Biochemist: The target is a bacterial glutathione-dependent formaldehyde-activating enzyme: MVDGSCLCGKVRYQVEINPDNVLNCHCKFCRKAHGADYATMAIVDSSTLILNDESSCLKEHQSGAGGYRAFCSECGTRLMNYSPDRTSFFCVTLSTVDTPLDLKPAAHINVESKAGWCAPYEGIPQFSAFPEGL

The starting design is a 63-residue minibinder: GRLEFLKRAKRVILLFLKTLTRLYNKYVRQGNEEFAEYYYRMIEDYERQLEEVIREIEEEEAN

In silico complex, binder last:
Amino acid sequence: MVDGSCLCGKVRYQVEINPDNVLNCHCKFCRKAHGADYATMAIVDSSTLILNDESSCLKEHQSGAGGYRAFCSECGTRLMNYSPDRTSFFCVTLSTVDTPLDLKPAAHINVESKAGWCAPYEGIPQFSAFPEGL
Amino acid sequence: GRLEFLKRAKRVILLFLKTLTRLYNKYVRQGNEEFAEYYYRMIEDYERQLEEVIREIEEEEAN
């Protein structure tokens, strides 16, 4: 179990992370949603998620393929991304994890959509495509 | 080295196939033929990649 939170601390969570399920996603949705060259995401079992949002700050945005991206409405932090049923695919933004982690992401995915200036770092596999916009 | 890289790629492909299969089954149940076909084609592509990675691992272990 790891602890994670948004920038302002109003949305907090606990979840189990398997290091083998951590991916660098270069898809256009991740790049735009996070304002970044790519997003490091952990695919998780949503049944292990414990959410604390007493101030009701966690909001959802439904993206192009019908998936949801959850963010803190107070500080904008993108915390989670999941399929509509919340079980077929669920991930958390690794950079919002507060628990110290000693892990190496397993792969770069969606590199066919990478930012033109981005050189994905070497040493892990790269895959052209994976479902985007979930 | 190369063997460790290949074994990591194999584990990632297996994760992809598990995730894609869940999505495929969901859209089949919903009658969404367009998304079901999309995920089916991705599954086929990753199954081919898995076979190739397994072959490469066997070659590296034989050396």

Structural biologist: All structures and binding outcomes here are computed predictions, not measurements.

Biochemist: The first variant combines Leu15Tyr, Phe16Trp and Phe35Leu. In the binder's first helix, Leu15 touches target Asn21, and Phe16 lies against target Leu23, Ile109, Phe127 and Phe130. In its second, Phe35 grazes target Ala65. What is the expected effect?

Structural biologist: Binding is expected to diminish, so the starting design stays. No reliable pose emerges, and the three edits cannot be judged separately.

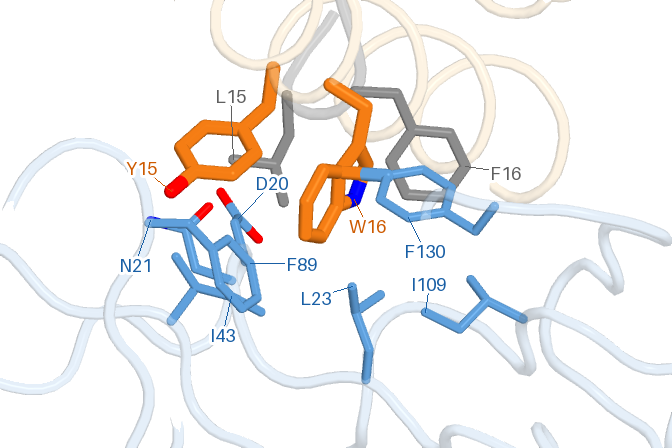
Binder edits Phe16Trp and Leu15Tyr near target Asn21, Leu23, Ile109 and Phe130, with old side chains gray, new ones orange and target residues blue. These views use one predicted model apiece and draw its polar contacts as dashes; a bond that most other predictions lack is treated as absent in the text.

Biochemist: Binder Phe5 rests on target Gly123, Ile124 and Pro125, while binder Arg11 has no stable contact and Gln49 just reaches target Phe127. Do Phe5Met, Arg11Trp and Gln49Gly together weaken the interaction?

Structural biologist: Yes, it is predicted to weaken greatly, with no dependable pose. Losing an aromatic contact or putting glycine in a helix could hurt, but neither is isolated.

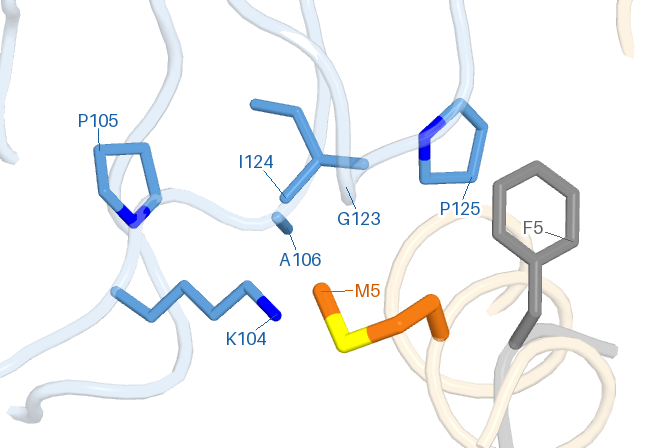
Binder edit Phe5Met near target Gly123, Ile124 and Pro125.

Biochemist: Next come Phe5Gln, Arg8Ser and Met42Lys. Besides Phe5, this replaces Arg8, which touches target Ala106, Ile124 and Pro125, and Met42, which touches target Phe130 and Pro131. Harmful or helpful?

Structural biologist: Harmful, by the prediction. The binder's placement is uncertain, though all three edits put polar groups where the target is largely nonpolar.

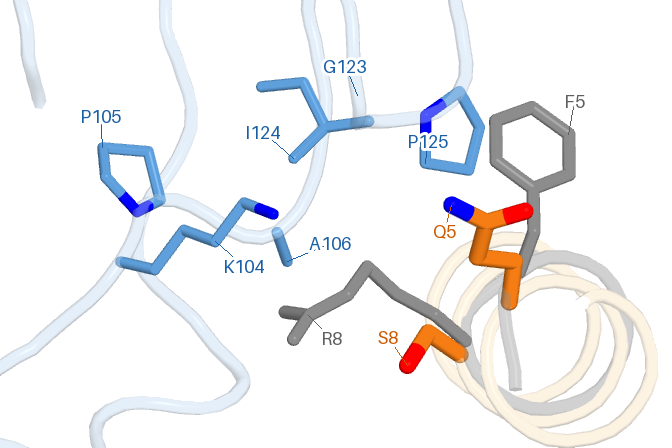
Binder edits Phe5Gln and Arg8Ser, overlaid on the earlier design's pose, near target Ala106, Ile124 and Pro125.

Biochemist: Leu15Tyr alone changes the residue against target Asn21. Does this variant outperform the best design so far?

Structural biologist: No, it is predicted to underperform. Without a trustworthy pose, I can only suggest that tyrosine is too bulky here.

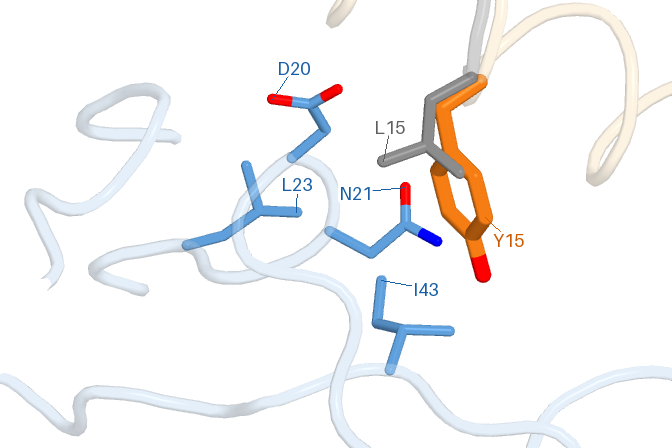
Binder edit Leu15Tyr near target Asp20, Asn21, Leu23 and Ile43.

Biochemist: Met42Lys alone replaces the second helix's contact with target Phe130 and Pro131. Should it bind worse?

Structural biologist: Yes, worse binding is expected, and the pose is unresolved. A charge is probably costly against those two nonpolar rings.

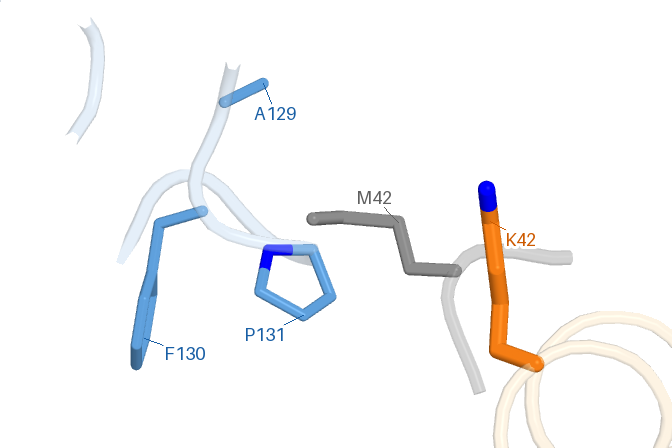
Binder edit Met42Lys near target Ala129, Phe130 and Pro131.

Biochemist: One helical turn away, binder Tyr39 also leans on target Pro131. Is Tyr39His expected to increase affinity?

Structural biologist: No, a decrease is expected, so the starting design still stands. The new contacts are uncertain, but a smaller, more polar ring may cover the proline less well.

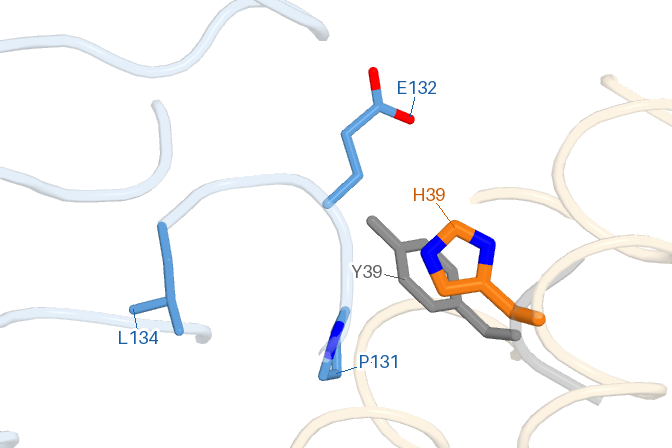
Binder edit Tyr39His near target Pro131, Glu132 and Leu134.

Biochemist: Binder Arg8 sits close to target Lys104 while touching target Ala106, Ile124 and Pro125. What should Arg8Gln do to binding?

Structural biologist: It is expected to enhance binding greatly, making this the best design so far. Gln8 hydrogen-bonds to the backbone of target Ala106 and still touches target Pro125. The neutral amide probably relieves repulsion between positive charges while adding a well-placed bond.

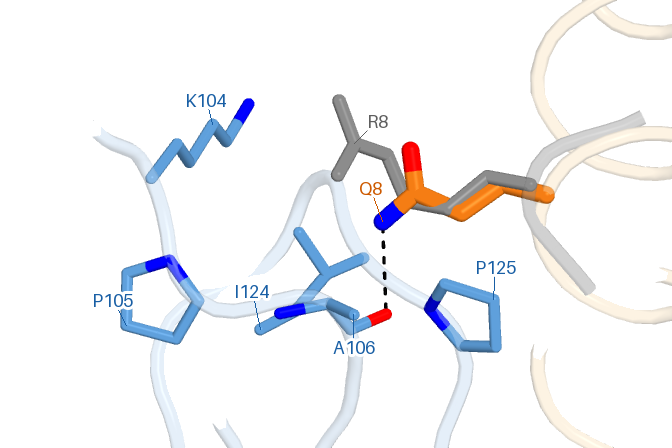
Binder edit Arg8Gln near target Lys104, Ala106 and Pro125.

Biochemist: The binder's own Leu23, in the first helix, now contacts target Ser88 and Leu134. Does Leu23Ser weaken the interaction?

Structural biologist: Yes, the predicted weakening is large, so leucine stays. Ser23 only brushes target Leu134, and binder Phe16, Leu20 and Lys26 lose contact with target Leu23, Phe130 and Asp85, respectively. Leucine's bulk seems to help seat this whole stretch of helix.

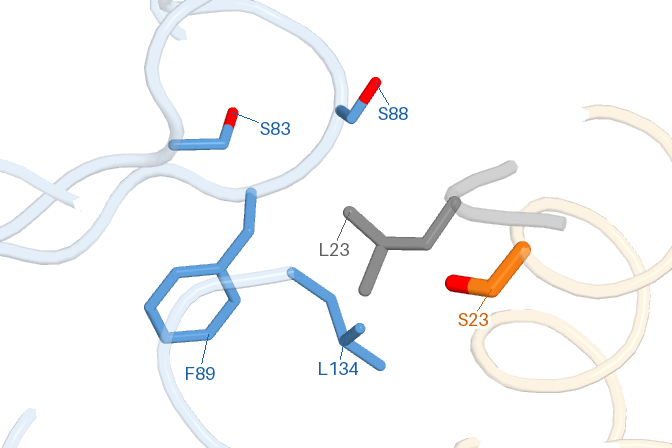
Binder edit Leu23Ser near target Ser88, Phe89 and Leu134.

Biochemist: Binder Phe35 hardly reaches target Ala65. Is Phe35Asn harmful or helpful?

Structural biologist: Neither, as modelled, and it is not kept. Asn35 makes no lasting contact, which suggests the ring contributes little here.

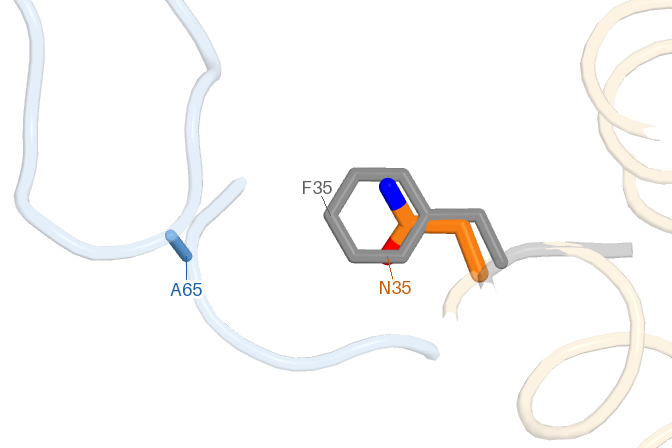
Binder edit Phe35Asn near target Ala65.

Biochemist: Late in the first helix, binder Lys26 lies against target Asp85. Is it correct that Lys26Phe outperforms the best design so far?

Structural biologist: Correct, by a wide predicted margin, so it joins Gln8. Phe26 covers both target Pro84 and Asp85. Binder Arg22 also gains a backbone hydrogen bond with target Ser88, and binder Leu23 reaches target Phe89. Lysine looks like the natural partner for aspartate, but this loop appears to favor a broad ring for packing.

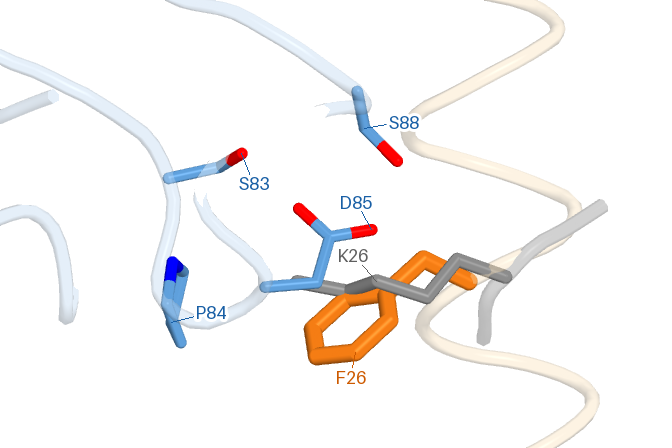
Binder edit Lys26Phe near target Pro84, Asp85 and Ser88.

Biochemist: Ala9Lys, Thr19Ile and Tyr27Ser all alter the binder's first helix. Ala9 touches target Pro125, Thr19 meets target Phe89 and Phe130, and Tyr27 skims target Ala65 and Pro84. Should this variant bind worse?

Structural biologist: No, it is predicted to bind better, and all three edits carry forward. Lys9 adds target Phe127 and Ile19 adds target Ile43, while Ser27 has no stable contact and binder Leu23 loses target Phe89. Isoleucine plausibly suits that hydrophobic patch, and lysine's long stem offers extra packing, but neither can be credited alone.

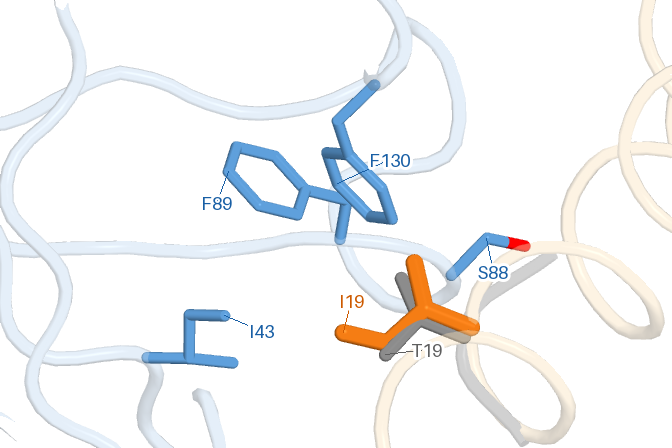
Binder edit Thr19Ile near target Ile43, Phe89 and Phe130.

Biochemist: Binder Met42 still rests on target Phe130 and Pro131. Is Met42His expected to increase affinity?

Structural biologist: No, little change is expected, so methionine stays. His42 keeps both contacts, binder Tyr38 gains a hydrogen bond to the backbone of target Glu132, and binder Tyr39 reaches target Leu134. Histidine, usually neutral, may fit where lysine does not, though the added contacts bring no clear gain.

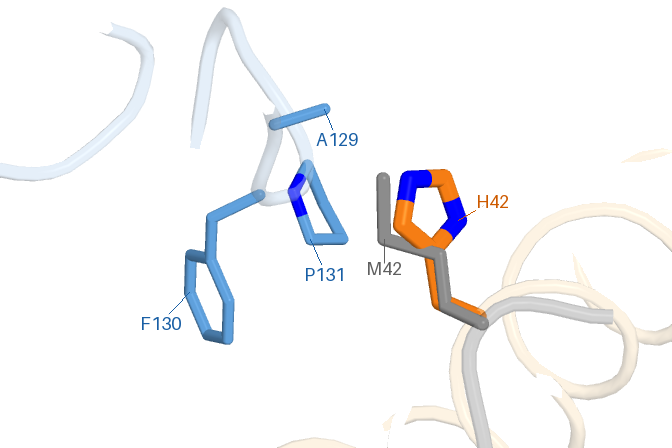
Binder edit Met42His near target Ala129, Phe130 and Pro131.

Biochemist: Now Met42His comes with Phe35Asn and Glu51Ala. Binder Phe35 currently rests on target Ala65, and binder Glu51 has no regular partner on the target. What effect is expected?

Structural biologist: Essentially no effect on binding is expected, and none is kept. Asn35 hydrogen-bonds to the backbone of target Ala65, His42 retains its packing, and Ala51 stays uninvolved. The extra contacts of binder Tyr38 and Tyr39 recur. Position 35 may simply trade one modest contact for another.

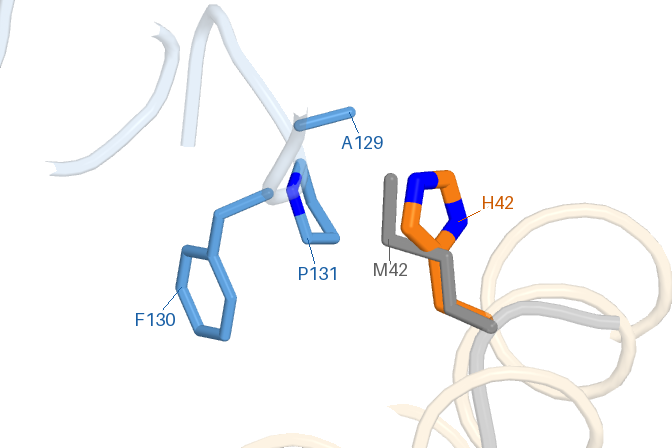
Binder edit Met42His, within the three-edit variant, near target Phe130 and Pro131.

Biochemist: Binder Leu15 sits against target Asn21. Does Leu15Asn weaken the interaction?

Structural biologist: No, the modelled interaction is essentially unaffected, and leucine stays. Asn15 hydrogen-bonds to target Asn21, binder Arg11 and Arg29 form salt bridges with target Asp20 and Asp85, and binder Tyr46 reaches target Phe130. However, binder Val12, Ile19 and Leu20 lose target Ala107, Phe89 and Phe130, respectively. The gains and losses probably cancel.

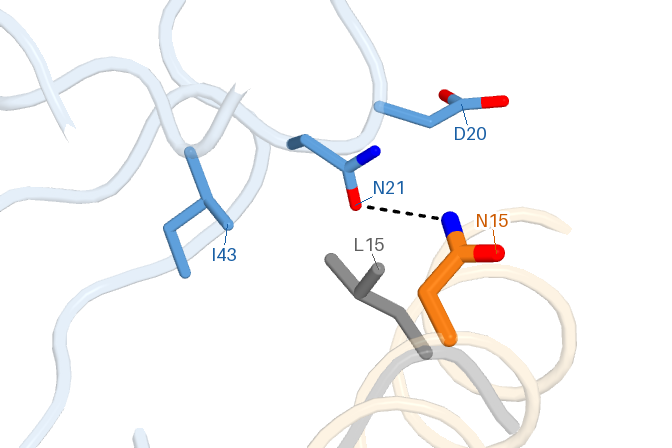
Binder edit Leu15Asn near target Asp20, Asn21 and Ile43.

Biochemist: Phe35Asn, Tyr39Phe and Met42His together change the second helix's contacts with target Ala65, Phe130 and Pro131. Harmful or helpful?

Structural biologist: Neither, according to the prediction, so the best design so far stands. Asn35 again bonds to the backbone of target Ala65, His42 keeps its packing, and Phe39 touches target Pro131 and Leu134. Binder Tyr38 bonds to the backbone of target Glu132, while target Phe130 gains binder Tyr46 but loses binder Ile19. In this combination, the hydroxyl of Tyr39 seems dispensable.

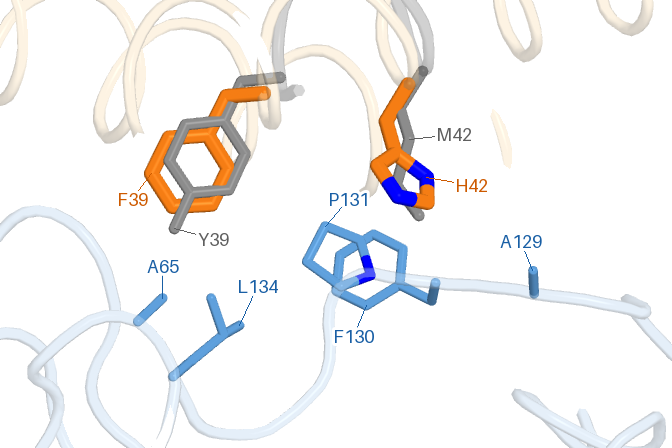
Binder edits Met42His and Tyr39Phe near target Phe130, Pro131 and Leu134.

Biochemist: Binder Gln8 bonds to target Ala106, Ile19 meets target Ile43, Phe89 and Phe130, and Phe26 covers target Pro84 and Asp85. Does a variant with Gln8Arg, Ile19Thr and Phe26Lys outperform the best design so far?

Structural biologist: No, it is predicted to underperform badly. The hydrogen bonds to target Ala106 and Ser88 disappear, as do contacts with target Ile43 and Pro84, and binder Leu20 leaves target Phe130. This supports the three replaced residues as a group, without showing each one's share.

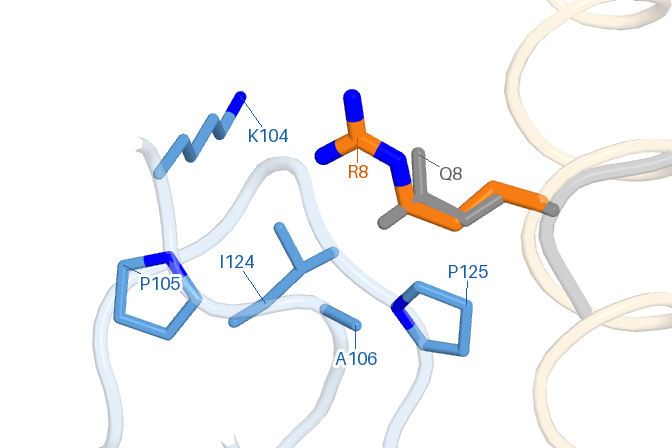
Binder edit Gln8Arg near target Lys104, Ala106 and Pro125.

Biochemist: Binder Lys9 touches target Pro125 and Phe127, Phe26 lies on target Pro84 and Asp85, and Met42 on target Phe130 and Pro131. Should Lys9Tyr, Phe26His and Met42Val together bind worse?

Structural biologist: Yes, worse binding is predicted, and they are not kept. Tyr9 retains both partners, but His26 loses target Pro84 and Val42 loses target Phe130. Binder Phe5 and Phe16 also part from target Gly123 and Leu23, respectively. Smaller side chains at 26 and 42 may be responsible, though the edits are not separated.

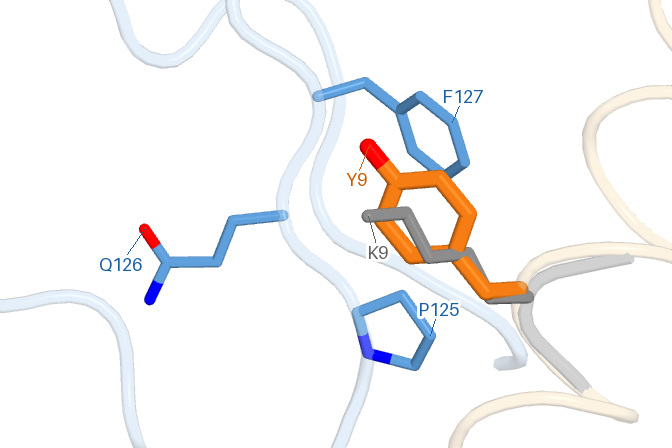
Binder edit Lys9Tyr near target Pro125, Gln126 and Phe127.

Biochemist: Which design is best overall?

Structural biologist: The one carrying Arg8Gln, Ala9Lys, Thr19Ile, Lys26Phe and Tyr27Ser. It is predicted to bind far better than the start, with a confidently modelled interface. Its sequence is: GRLEFLKQKKRVILLFLKILTRLYNFSVRQGNEEFAEYYYRMIEDYERQLEEVIREIEEEEAN

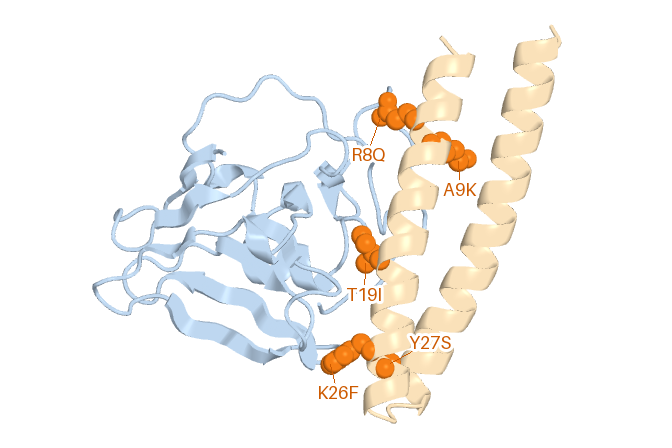
The whole final complex, with the target pale blue, the binder pale orange and side chains that differ from the start as orange spheres.

Biochemist: So what does this target want from a binder?

Structural biologist: The predictions favor a mostly hydrophobic face laid across the target's loops, especially its Pro125, Phe127, Phe130 and Pro131. The binder's first helix supplies Phe5, Val12, Ile13, Phe16 and Leu20, and its second Tyr38, Tyr39, Met42 and Tyr46, though most of these are never varied alone.

The clearest preferences on the binder are a neutral hydrogen-bonding glutamine at 8, leucine's bulk at 23 and phenylalanine at 26. Lys9 and Ile19 are favored as part of a group. Position 39 seems to want a six-membered aromatic ring, 42 accepts methionine or histidine, 15 accepts leucine or asparagine, and 35 tolerates asparagine.

The predictions argue against positive charge at 8 or 42, tyrosine at 15, a small polar residue at 23 and histidine at 39. They also favor preserving the central packing, since extra polar contacts around the edge do not reliably improve predicted binding.